# Side-chain swaps in a minibinder against a phage tail assembly protein

The target was a phage tail assembly protein from bacteria.

Target sequence: MLQVTRLDSRTFEVRVDGPPPTTHTVHLAPEYHRKLTGGRASEETLITRSFEFLLVRESNTSILRDFDLQVIGQYFPEYENEILERLG

Starting binder sequence: SREEERAEKLAKEFSGRIKYYQHGFEEEQIELENLLRAIERLYNQVEEEYREFKRRAPKNRRLIRKFEKIMREIEEFYEVVLEEFKKENQ

Predicted starting complex, target first:
């Protein structure tokens, strides 16, 4: 199970159930959120779908602990296209 | 060809995954024991795709060599992480 909690205007905590449970600090620039979603999905929804994308490919123990959401697209070239499909 | 397009896409994804793990290692964002397991899983995936591609398209030497380079990069990185893991567990 994923829980996304806003910490401030650009920062979120994501808790991923285990075993073991992990927590992650995720930074999301408003311009990146708008680039990916066009405003059609909340920041929390984008982050949830992004962790679902990662968890298909990685265990939660291999997800970075503290990162900007846009980093995913730098290392997983299929990310932005697949997220668009999941949000549409 | 369709097989070559698929193999090219996979090679990009595998290279990206290596860089992701390297970033996690350098920034101390992934526990080393978990990282070793992740790298090992990646190697097995690459090796499987390499063997299948080589069997189906043995004449495409460029992509075959690309997979072999990726496998060497993973092996070298595994040793770096393993060495650091050993230091932390002395």
């Amino acid at each position: 199970m994923l829980q996304v909690t806003r910490l401030d205007s650009r920062t979120f905590e994501v808790r991923v159930d285990g075993p073991p449970p992990t927590t992650h600090t995720v930074h999301l620039a408003p311009e990146y959120h708008r680039k990916l979603t066009g405003g059609r999905a909340s920041e929390e929804t984008l982050i949830t779908r992004s962790f679902e994308f990662l968890l298909v490919r990685e265990s939660n123990t291999s997800i970075l602990r503290d990162f900007d959401l846009q980093v995913i697209g730098q290392y997983f070239p299929e990310y932005e296209n697949e997220i668009l499909e999941r949000l549409g | 060809s369709r097989e070559e397009e698929r193999a090219e896409k996979l090679a990009k994804e595998f290279s990206g995954r290596i860089k992701y793990y390297q970033h996690g290692f350098e920034e101390e964002q992934i526990e080393l024991e978990n990282l070793l397991r992740a790298i090992e899983r990646l190697y097995n995936q690459v090796e499987e795709e390499y063997r299948e591609f080589k069997r189906r398209a043995p004449k495409n030497r460029r992509l075959i060599r690309k997979f072999e380079k990726i496998m060497r990069e993973i092996e070298e990185f595994y040793e770096v992480v393993l060495e650091e893991f050993k230091k932390e567990n002395q």

Every structure and effect reported here was computed rather than measured.

## The first helix and adjoining loop

Given the binder swap Y21->K, expected binding was greatly diminished. Y21, in the first helix, had rested against target E58 and hydrogen-bonded to it. Lysine offered a complementary charge, yet the mutant could not be placed reliably, suggesting that charge was no substitute for the ring.

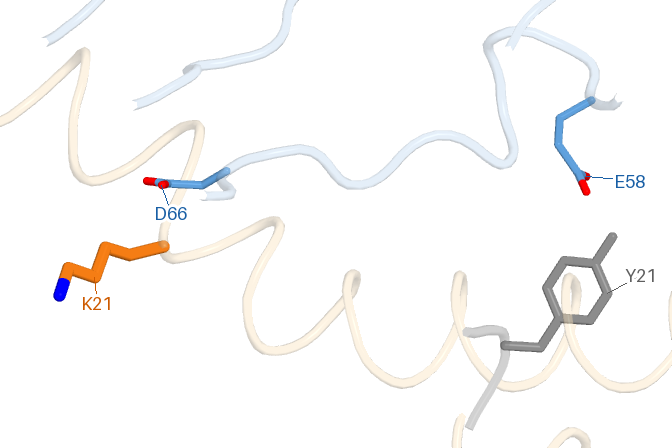
Y21->K overlaid on the earlier pose near target E58 and D66, with the old side chain gray, the new one orange and target residues blue. In every panel, a dashed line is a polar contact in that particular model; the text goes by what most predictions agree on, which may be fewer bonds.

Applied to the working design, still the starting sequence, Y20->K with G24->A strongly disfavored predicted binding. Y20 had lain against target L64, Y75 and F76 and hydrogen-bonded to the backbone of S62 and L64, while binder G24 grazed L64. No dependable pose emerged, perhaps because lysine suited this hydrophobic patch poorly.

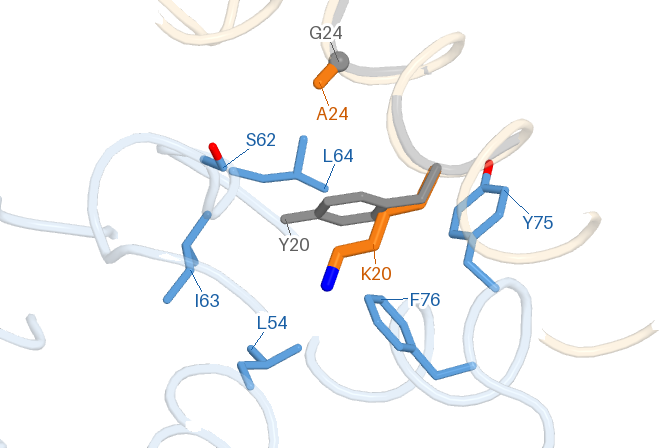
Y20->K and G24->A overlaid on the earlier pose near target S62, L64, Y75 and F76.

In the mutant combining R17->M and Y20->F, modelled recognition of the target was far poorer. Methionine could not reproduce the salt bridge from R17 to target E58, and phenylalanine lacked the hydrogen-bonding hydroxyl of Y20. Either loss might have explained the uncertain pose.

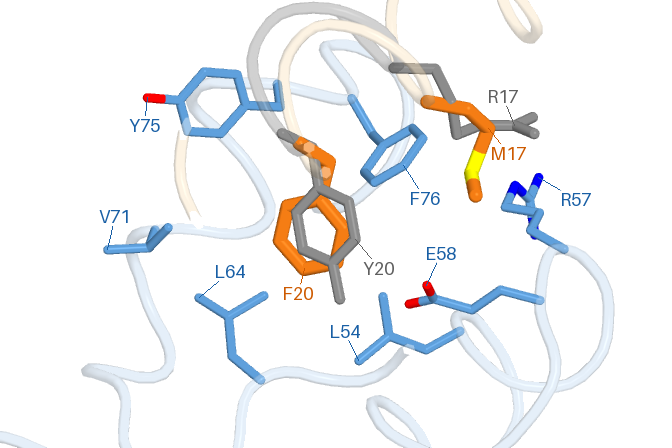
R17->M and Y20->F near target E58, L64, Y75 and F76.

Versus the working design, the mutant with Y21->E and E31->Q was predicted to be much the weaker binder. Its placement was unresolved. Glutamate at position 21 may have repelled target E58, the tyrosine's former partner; loop residue E31 had only brushed target R65.

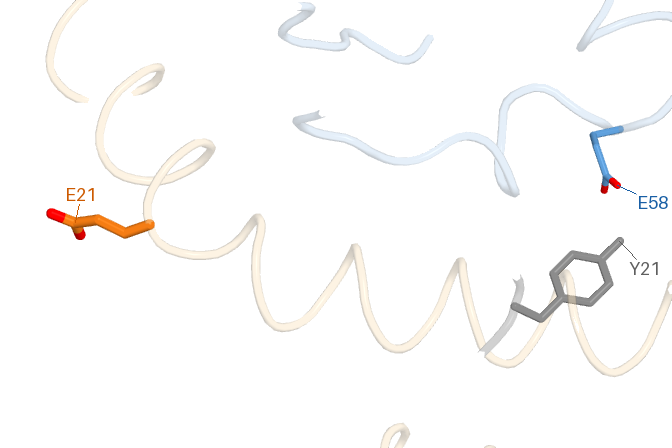
Y21->E overlaid on the earlier pose beside target E58.

Carrying Q29->Y and I30->Y, the binder was expected to attach far less firmly. In the loop, Q29 had contacted target L64 and D66 and hydrogen-bonded to the backbone of R65 and D66, while I30 met target S62 and L64. No credible pose remained, possibly because two rings crowded this space.

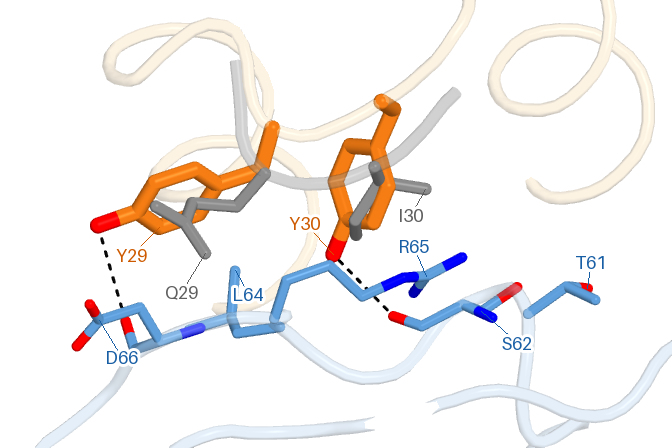
Q29->Y and I30->Y near target S62, L64, R65 and D66.

R17->W with E31->W gave a worse predicted binder. W17 touched target R57, E58 and F76 but surrendered the salt bridge, and W31 leaned on target R65. New hydrogen bonds, including one from binder H23 to target Y75, apparently did not offset losses that extended to the bond from Y20 to target S62 and the packing of Y21 against target E58.

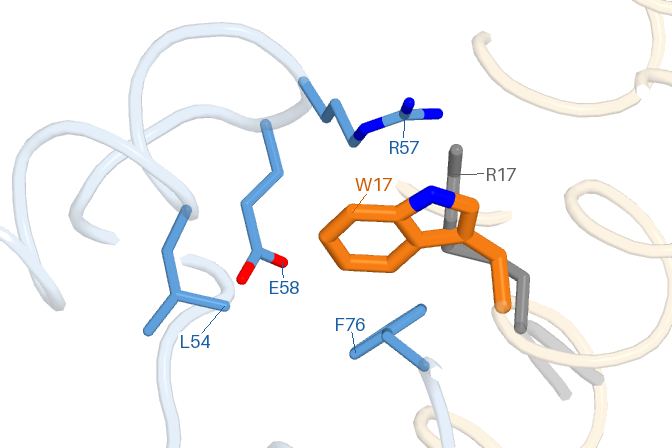
R17->W near target R57, E58 and F76.

Given E31->P alone, expected binding was diminished. Proline skimmed target T61 and R65, and binder H23 gained a hydrogen bond to target Y75. These contacts did not explain the decline, though proline may have constrained the loop or removed a useful attraction to the arginine.

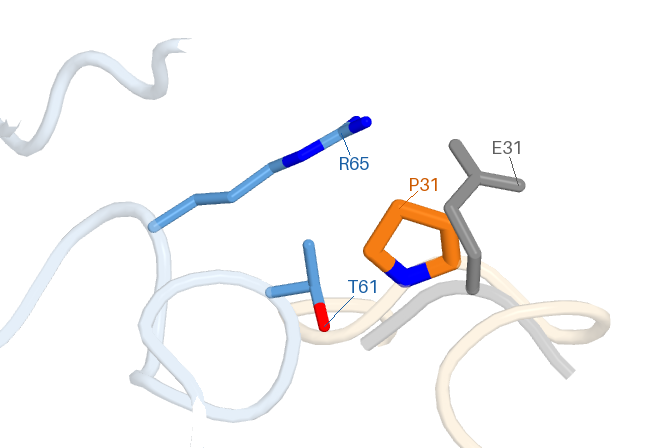
E31->P near target T61 and R65.

## The helical faces and their surroundings

Applied together, K19->R and R37->P favored predicted binding, and both entered the working design. R19 lay against target Y75 as lysine had, while position 37, in the second helix, made no lasting target contact before or after. Arginine's flat guanidinium may have suited the ring, or proline may have adjusted the helix; neither was tested alone. Binder R17 also came nearer the like-charged target R57.

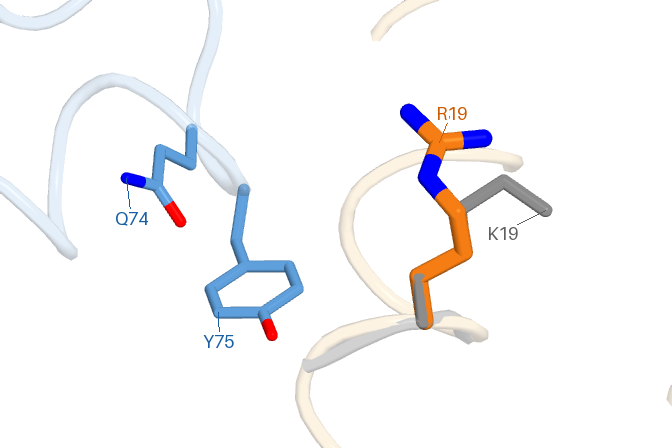
K19->R near target Q74 and Y75.

In the N34->D mutant, computed recognition was about equal to that of the working design, which kept N34. The two similarly sized side chains both met target T61, suggesting that this second-helix site tolerated a negative charge.

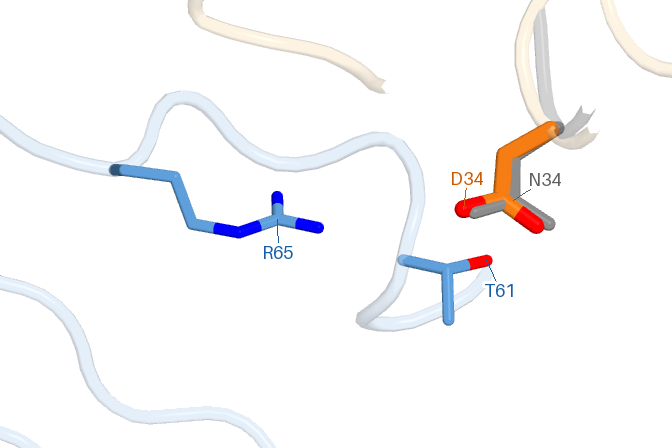
N34->D near target T61 and R65.

Versus the working design, the mutant with H23->V and G24->F was modelled as a far weaker binder. H23 had contacted target L64 and Y75, by now hydrogen-bonding to the latter. Valine could not supply that bond, and phenylalanine may have crowded the space beside target L64, but no reliable pose was available to show this.

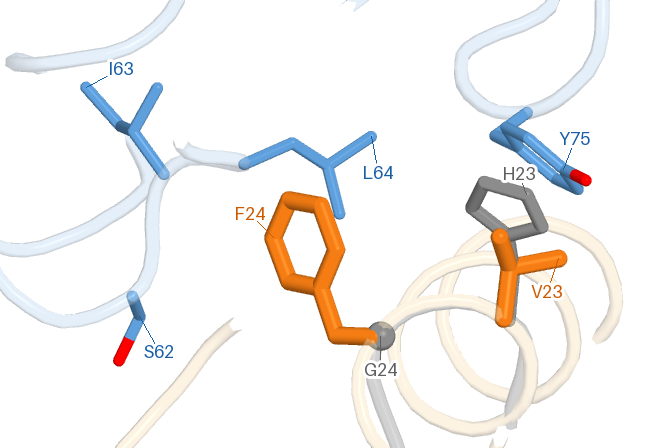
H23->V and G24->F overlaid on the earlier pose near target S62, L64 and Y75.

Carrying R19->E and A38->M, the binder was predicted to attach much less firmly. Its position on the target became uncertain. Glutamate reversed the charge beside the ring of target Y75, and methionine added bulk where A38 had just reached target S62; either could have been responsible.

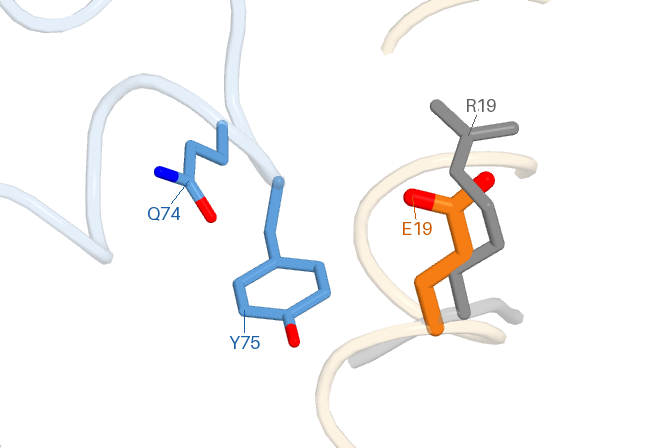
R19->E near target Q74 and Y75.

Y21->R with Q29->N made a far worse binder in the predictions. No settled pose was found. Arginine, like lysine earlier, removed the ring beside target E58, and the shorter asparagine may have failed to reach the backbone of target R65 and D66.

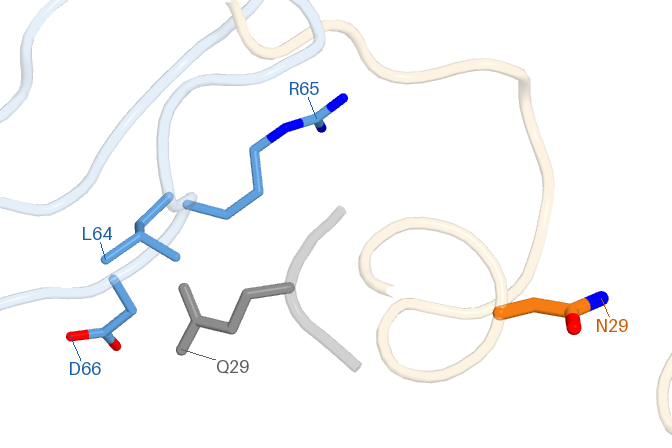
Q29->N overlaid on the earlier pose near target L64, R65 and D66.

Given R61->E, expected binding was essentially unaltered, and the swap was not retained. This position in the binder's third helix had no persistent target contact with either charge, consistent with its indifference to the reversal.

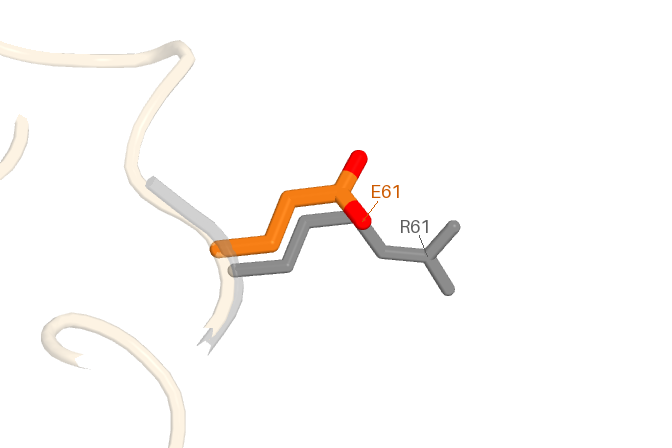
R61->E, with no target residue close enough to be drawn.

Applied to the working design, Y20->I with N34->H sharply disfavored modelled binding. I20 still touched target L64, Y75 and F76 but lacked the tyrosine's two hydrogen bonds, hinting that hydrophobic contact alone was insufficient. H34 maintained contact with target T61, while binder E13 lost touch with target E78.

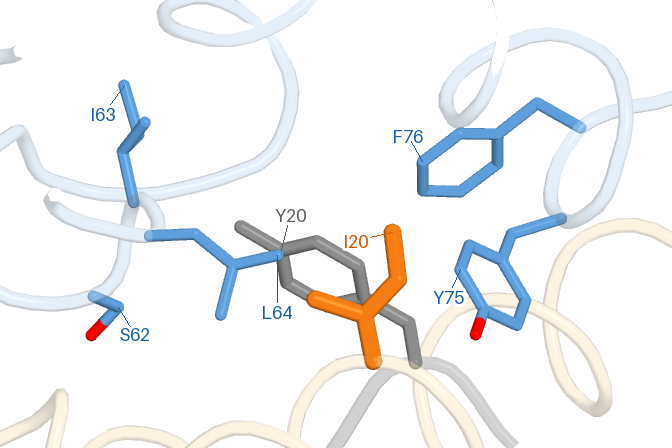
Y20->I near target S62, L64, Y75 and F76.

In the mutant pairing Y21->H with N34->H, predicted recognition improved, and both swaps joined the working design. H21 preserved the packing and hydrogen bond with target E58, and H34 still met target T61. Binder R17 gained a hydrogen bond to the backbone of target R57 and Y20 reached target E58, although I30 left target L64. A smaller polar ring at position 21 may have let its neighbors settle closer, but the two contributions were not separated.

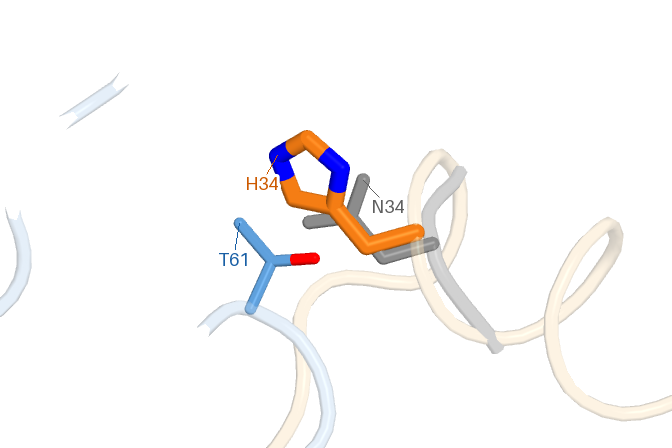
N34->H beside target T61.

## The charged edge, central patch and loop

Versus the working design, the E13->R mutant was the stronger predicted binder, and it was carried forward. E13, in the first helix, had placed a negative charge against target E78. Arginine kept the contact and formed a salt bridge, most likely turning repulsion into attraction.

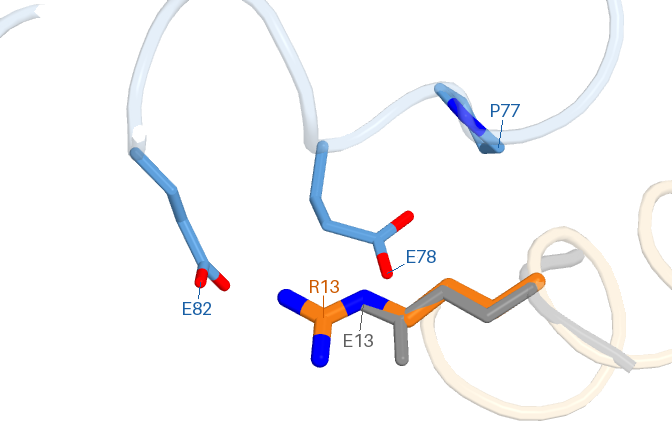
E13->R near target P77, E78 and E82.

Carrying Q29->D and H34->V, the binder was expected to hold the target far less firmly. The complex had no well-defined arrangement. Aspartate lacked glutamine's reach and its side-chain donor for the backbone of target R65 and D66, while valine replaced a polar partner of target T61.

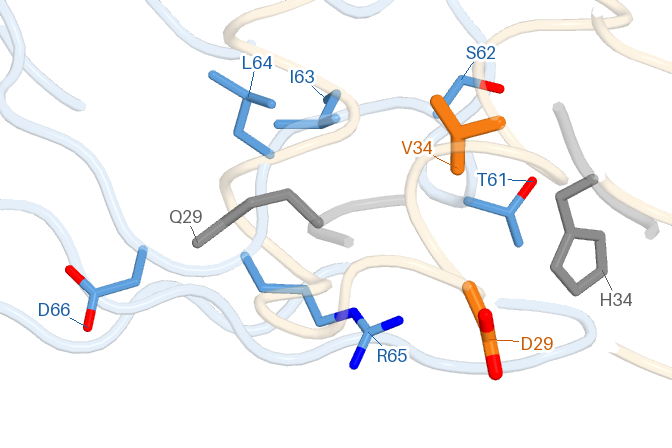
Q29->D and H34->V overlaid on the earlier pose near target T61, R65 and D66.

R17->I with Y20->A yielded a much worse modelled binder. I17 touched target R57 and F76 without arginine's hydrogen bond or salt bridge, and A20 reached only target Y75. The binder shifted, parting its K12 from target P77 and its R13 from target E78.

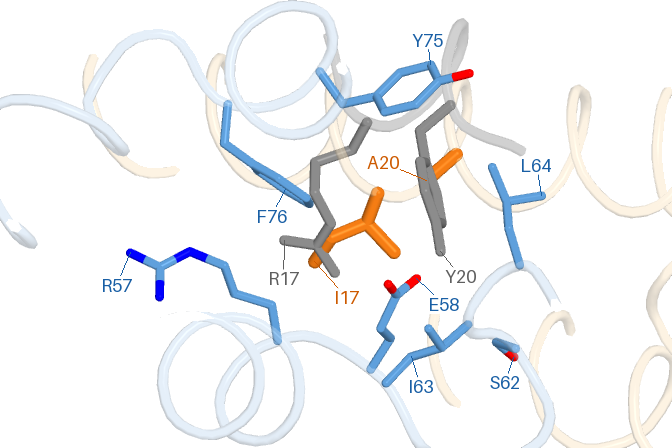
R17->I and Y20->A near target R57, E58, L64, Y75 and F76.

Given E28->P, expected binding was severely diminished. E28 had scarcely met target R65, so its contacts did not account for the lack of a trustworthy pose. Proline may have distorted the loop that presented binder Q29.

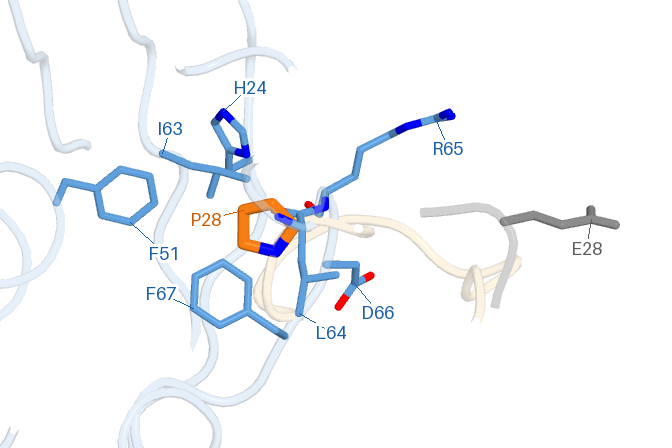
E28->P overlaid on the earlier pose near target L64, R65 and D66.

## The interface as a whole

The best design combined E13->R, K19->R, Y21->H, N34->H and R37->P. It was predicted to bind far better than the starting design, through a confidently modelled interface.

Final binder sequence: SREEERAEKLAKRFSGRIRYHQHGFEEEQIELEHLLPAIERLYNQVEEEYREFKRRAPKNRRLIRKFEKIMREIEEFYEVVLEEFKKENQ

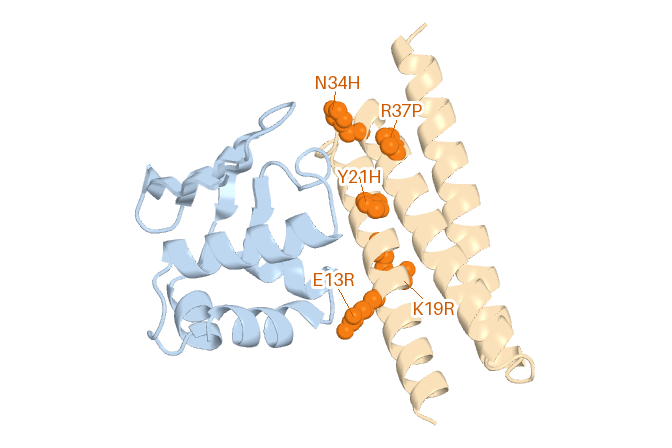
The final complex, with the target pale blue, the binder pale orange and side chains that differ from the start as orange spheres.

The predictions favored a first helix that combined packing with polar bonds. At its center, Y20 covered target L64, Y75 and F76 while hydrogen-bonding to the target backbone. Arginines at 13 and 17 paired with target E78 and E58, respectively, and position 21 suited a hydrogen-bonding ring, histidine or tyrosine, against target E58. Binder R19 and H23 both engaged target Y75.

In the loop, the favored design kept Q29 bonded to the target backbone, I30 against target S62 and L64, and E31 in a salt bridge with target R65. Position 34 accepted several polar side chains beside target T61.

The predictions disfavored an acid at 13, lysine at 21 and proline at 28 or 31. Every mutant that replaced R17, Y20, H23 or Q29, or put glutamate or arginine at 21, also fared worse, although each of those carried a second swap.